How does a small protein hold on to a surface where oily side chains lie among charged ones? The site on DNA polymerase III subunit chi from Burkholderiales poses this problem: covering its aromatic rings and prolines means also accommodating nearby aspartates and an arginine. All structures and binding outcomes described here are computed predictions, not measured results.

Target sequence: MTRIDFHTNIPDKLSYACRLARKAYGARAKVVVLAESPEQAEALNAALWNVGDTDFIPHVLAGDPLAPQTPIVITDNEDATLPHHDMLVNLTRRTPNNFAQFARVFEIISLDEDDAAEGRKRYVAYKRQSYPLTHFVAGQT

Starting minibinder, 67 residues: SLEEIQKRLIRNGADGMPYPKLRAAIEENFSNEEIETEIWILLHGAHKNGISQDRTLRIFKAYLAKQ

Each design is made from the working design, the best so far, and compared with it.

## Positions 51 and 55

What does I51R/R55Y do? The binder's loop residue Ile51 rests on target Trp49, while its helix 4 residue Arg55 pairs with target Asp53 and hydrogen-bonds to the backbone of Trp49, Gly52 and Asp53.

The calculation strongly disfavors the pair and finds no reliable bound arrangement. Losing arginine's polar network is a plausible cause, though either mutation could be responsible.

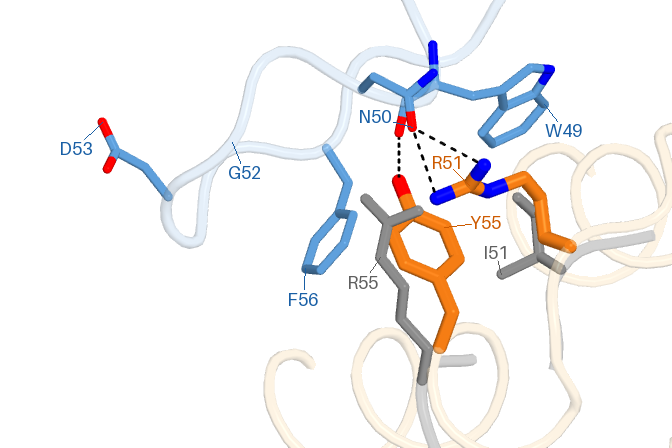
I51R/R55Y near target Trp49 and Asp53, with old side chains gray, new ones orange and target residues blue. Dashes in these pictures mark polar contacts in a single prediction; the discussion ignores those that don't recur across predictions.

## Positions 59 and 63

How does I59L/Y63A fare in helix 4? Binder Ile59 touches target Thr54 and Phe56, and binder Tyr63 also meets Phe56.

This design is disfavored. Leu59 contacts target Trp49 and Thr54, and Ala63 has no lasting partner. Neither reaches Phe56, which probably leaves that ring less well covered.

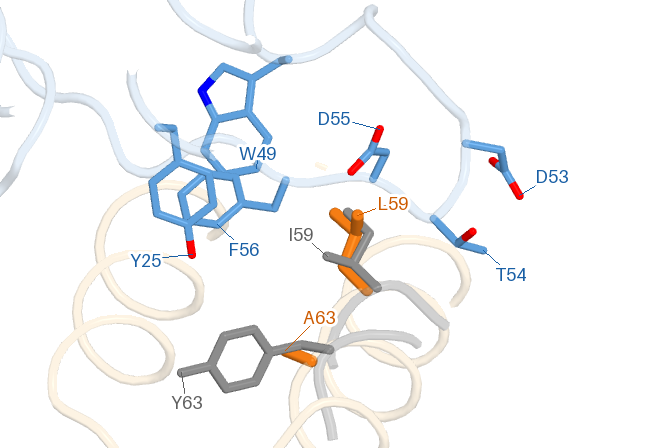
I59L/Y63A beside target Trp49, Thr54 and Phe56.

## Position 34

What if E34R reverses a charge in helix 3? Binder Glu34 only grazes target Arg28.

The mutation is strongly favored by the calculation and enters the working design. Arg34 lies against Arg28 despite their like charges. Binder Glu38 gains contact with target Pro58, and binder Trp40 with target Leu66 and Gln69, while binder Leu42 leaves target Trp49. Arginines can stack their flat ends, so this and the added packing may outweigh the repulsion.

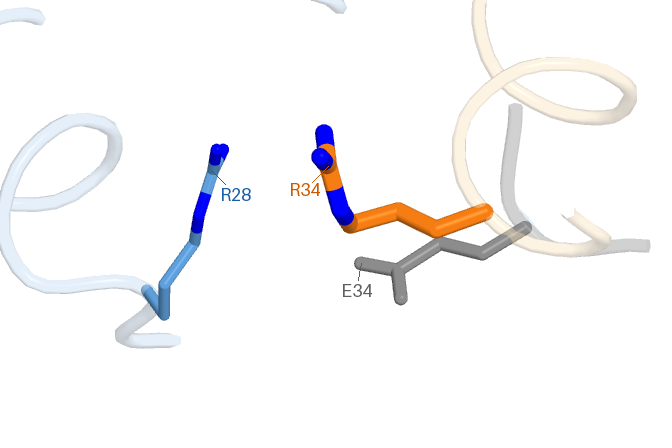
E34R beside target Arg28.

## Positions 38 and 49

What comes of E38F/N49R in helix 3? Binder Glu38 hydrogen-bonds to target Tyr25, forms a salt bridge with Arg28 and touches Pro58. Binder Asn49 hydrogen-bonds to target Asn45 and leans on Trp49.

The combination is heavily disfavored. Phe38 meets target Phe56 and Pro58, and Arg49 pairs with target Glu42, but these contacts apparently cannot replace the original polar bonds.

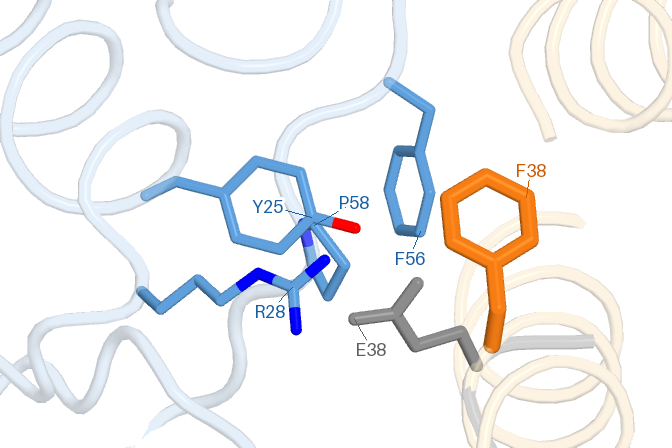
E38F among target Tyr25, Arg28, Phe56 and Pro58.

## Positions 34 and 35

How does R34E/I35T compare? In binder helix 3, Arg34 lies against target Arg28, and Ile35 has no regular target partner.

The calculation disfavors it. Glu34 scarcely reaches Arg28, Thr35 adds no steady contact, and binder Trp40 loses target Gln69. This fits the earlier preference for arginine: an opposite charge may offer little when it hardly meets its partner.

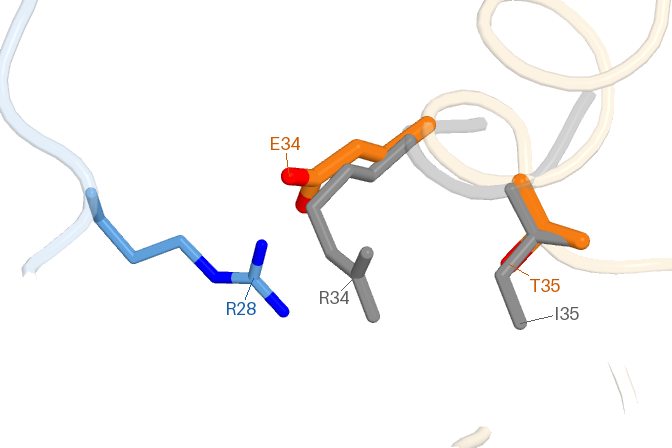
R34E/I35T with target Arg28.

## Position 45

What happens when G45F adds a ring to helix 3? Binder Gly45 just brushes target Trp49.

The design is strongly disfavored, and no dependable complex emerges. Having no side chain, glycine probably lets the helix approach more closely than phenylalanine allows.

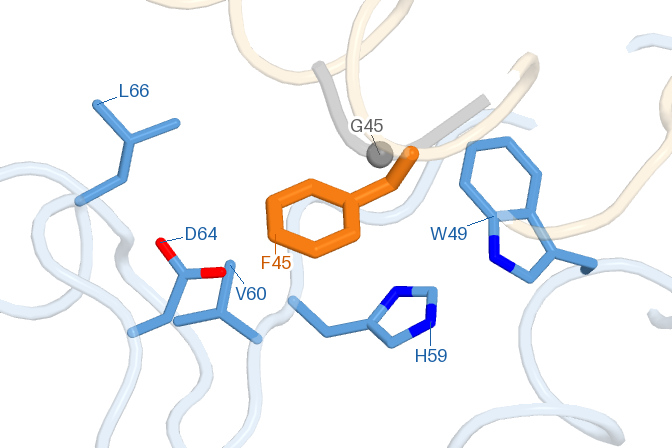
G45F near target Trp49, His59 and Val60.

## Positions 38 and 45

And E38F/G45L? Binder Glu38 bonds to target Tyr25 and Arg28, while binder Gly45 lies at the edge of target Trp49.

The calculation disfavors this by a wide margin. Phe38 touches target Phe56, and Leu45 meets target Trp49, Phe56 and Val60, but binder Thr37, Trp40 and Ile41 each lose contact with a partner. Lost polar bonds and a displaced helix may both contribute.

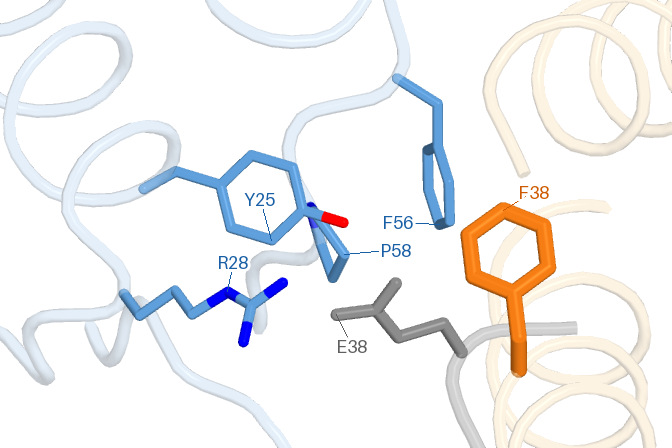
E38F with target Tyr25, Arg28 and Phe56.

## Branching at position 42

How does the isomer swap L42I register in helix 3? Binder Leu42 sits against target Phe56.

It is strongly disfavored. Ile42 still meets Phe56, but losses elsewhere include the hydrogen bond from binder His44 to target Asp64. Branching nearer the backbone may alter how the helix seats.

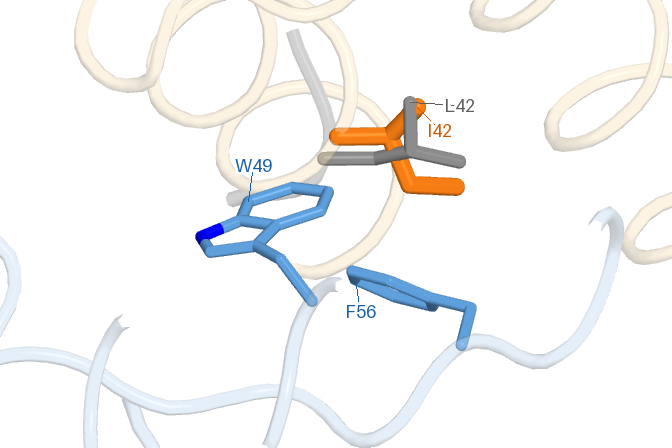
L42I beside target Trp49 and Phe56.

## Position 63

What follows when Y63F removes a hydroxyl? Binder Tyr63 contacts target Phe56.

The change is disfavored by the calculation. Phe63 keeps the ring contact, yet target Arg28 loses its packing with binder Arg34 and its salt bridge to binder Glu38. The contacts do not explain the hydroxyl's role.

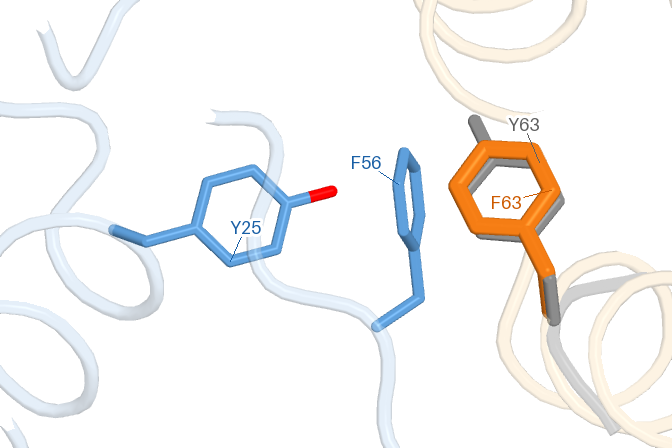
Y63F near target Tyr25 and Phe56.

## A ring at position 42

What does L42F do where binder Leu42 meets target Phe56?

The calculation heavily disfavors it. Phe42 reaches target Trp49 as well as Phe56, but binder Arg34 parts from target Arg28, and binder Trp40 from target Leu66. As with isoleucine, shape seems to matter more than hydrophobicity alone.

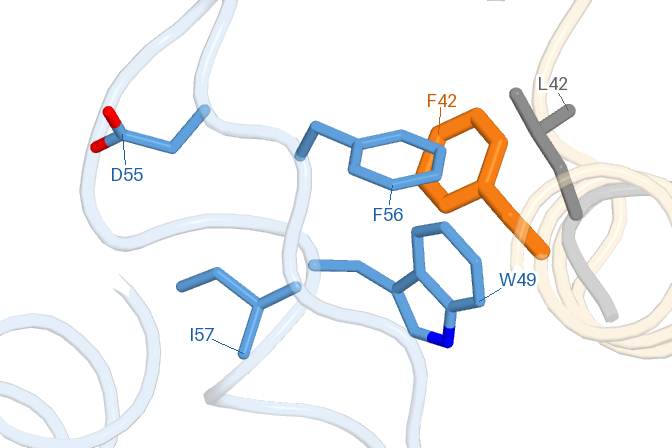
L42F with target Trp49 and Phe56.

## Positions 45 and 51

How does G45M/I51K turn out? Binder Gly45 skims target Trp49, and binder Ile51 rests on the same ring.

This pair is strongly disfavored. Met45 spreads across target Trp49, Phe56, Pro58 and His59, and Lys51 keeps the Trp49 contact. Crowding at 45 would fit the other glycine replacements, though lysine's charge may also carry a cost.

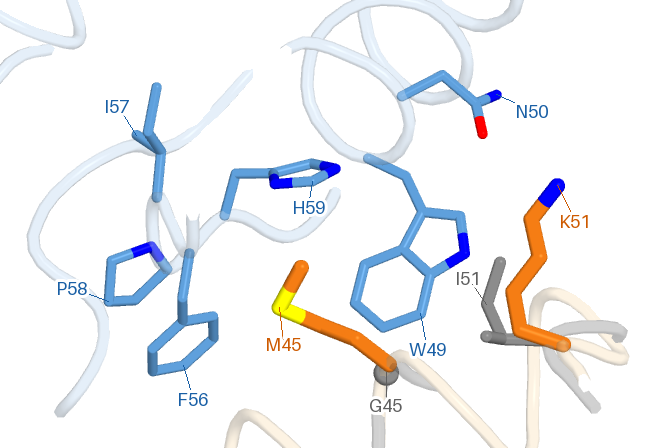
G45M/I51K among target Trp49, Phe56, Pro58 and His59.

## Position 40

What is the effect of W40V in helix 3? Binder Trp40 spans target Leu66 and Gln69.

The calculation disfavors the smaller residue. Val40 retains only Leu66, and although binder Arg8 gains a hydrogen bond to Gln69, binder Arg34, Thr37 and Ala46 lose packing. Valine's short reach or weak helix preference may be responsible.

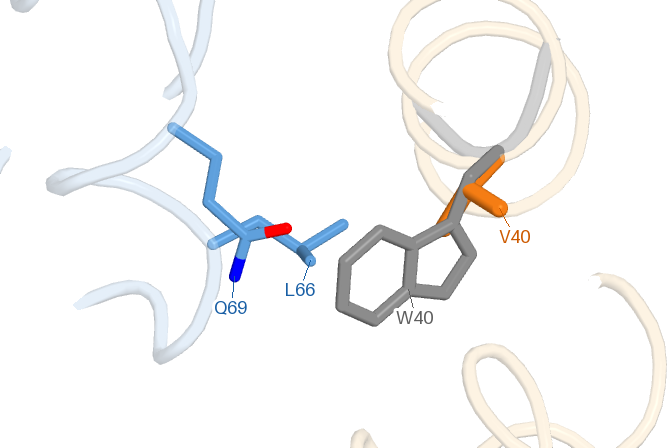
W40V beside target Leu66 and Gln69.

## Positions 12 and 13

What about N12A/G13A in helix 1? Neither Asn12 nor Gly13 of the binder touches the target consistently.

The pair is favored by the calculation and joins E34R in the working design. Neither alanine makes a steady target contact, and binder Trp40 loses target Gln69, so contacts do not explain the gain. Alanine may stabilize the helix, though the two mutations' shares are unknown.

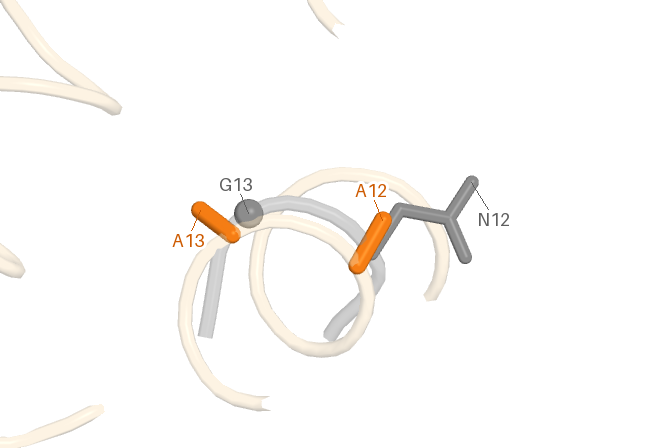
N12A/G13A, with no target residue near enough to draw.

## Positions 34 and 46

Where does R34Y/A46D lead? In helix 3, binder Arg34 adjoins target Arg28, and binder Ala46 sits on target Trp49.

It is heavily disfavored, with no credible placement on the target. Pressing aspartate's charge against tryptophan could be costly, as could giving up the arginine contact.

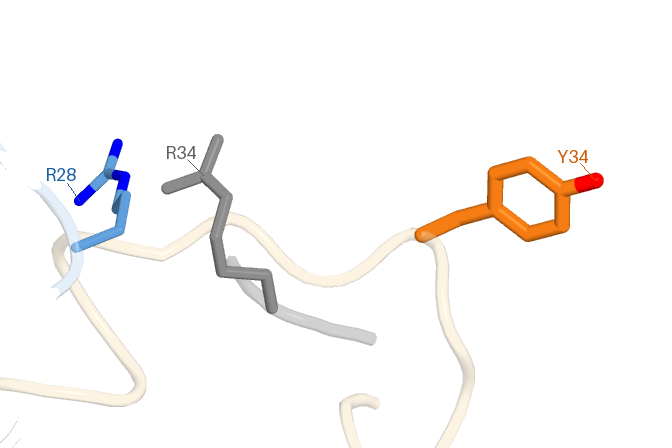
R34Y near target Arg28, with the variant laid onto the earlier design's pose.

## Positions 34 and 55

What results from R34P/R55V? Binder Arg34 touches target Arg28, while binder Arg55 bonds to target Asn50, Asp53 and the nearby backbone.

The calculation strongly disfavors the design and cannot settle on a complex. Proline may distort helix 3, and valine's side chain cannot supply arginine's bonds. The two effects are not separated here.

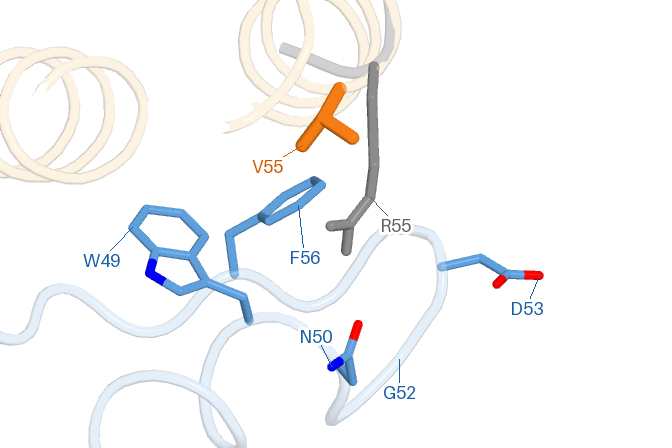
R55V near target Asn50, Gly52 and Asp53.

## Positions 15 and 40

How does D15E/W40L compare? Binder Asp15, in helix 1, has no persistent target contact, and binder Trp40 now touches target Leu66.

The calculation is essentially indifferent, so the working design stays. Glu15 remains uninvolved, Leu40 keeps the Leu66 contact, and binder Arg23 gains a hydrogen bond to target Gln69. Leucine, longer and better suited to helices than valine, may be enough here.

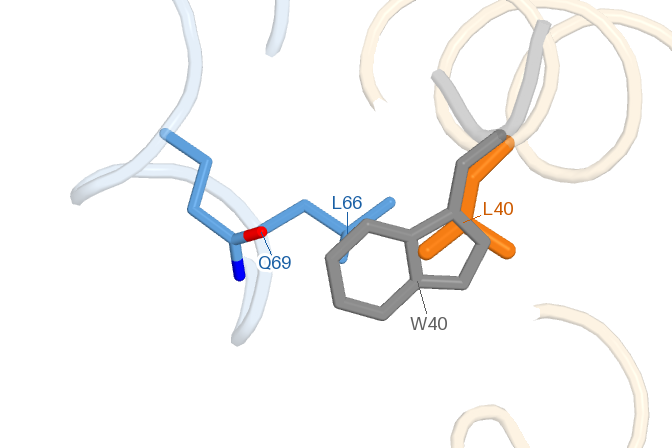
W40L beside target Leu66 and Gln69.

## The overall result

Which design ranks highest? The one carrying N12A/G13A/E34R is strongly favored over the start, and its interface is predicted with confidence.

Its sequence: SLEEIQKRLIRAAADGMPYPKLRAAIEENFSNERIETEIWILLHGAHKNGISQDRTLRIFKAYLAKQ

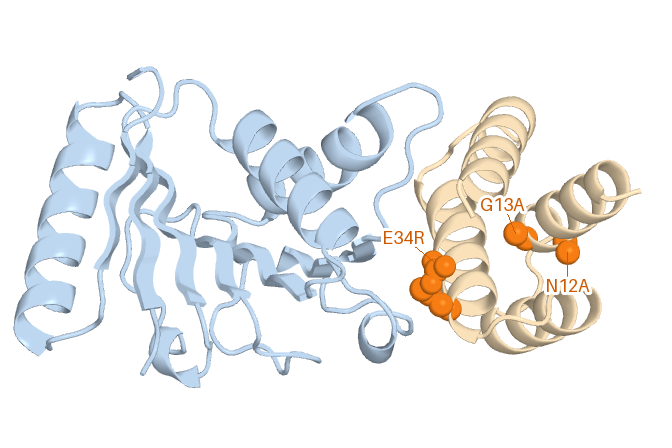
The whole final complex, target pale blue and binder pale orange, with the N12A/G13A/E34R side chains as orange spheres.

What does this target want from a binder? The predictions favor a closely fitted nonpolar center over target Trp49, Phe56 and Pro58, built from binder Ile41, Leu42, Ala46, Ile51, Ile59 and Tyr63. They prefer glycine at binder position 45, leucine at 42 and tyrosine at 63, with tryptophan or apparently leucine at 40.

Around that center, the favored model pairs binder Glu38 with target Tyr25 and Arg28, binder Arg55 and Arg58 with target Asp53, and binder His44 and Lys48 with target Asp64. Binder Asn49 bonds to target Asn45. Arginine at binder position 34 and the alanine pair in helix 1 each improve predicted binding.

The predictions argue against bulk at binder position 45, reshaping the side chain at 42 and trading polar bonds for hydrophobic contact. Designs that add charge beside target Trp49 also fare poorly, though always alongside another mutation.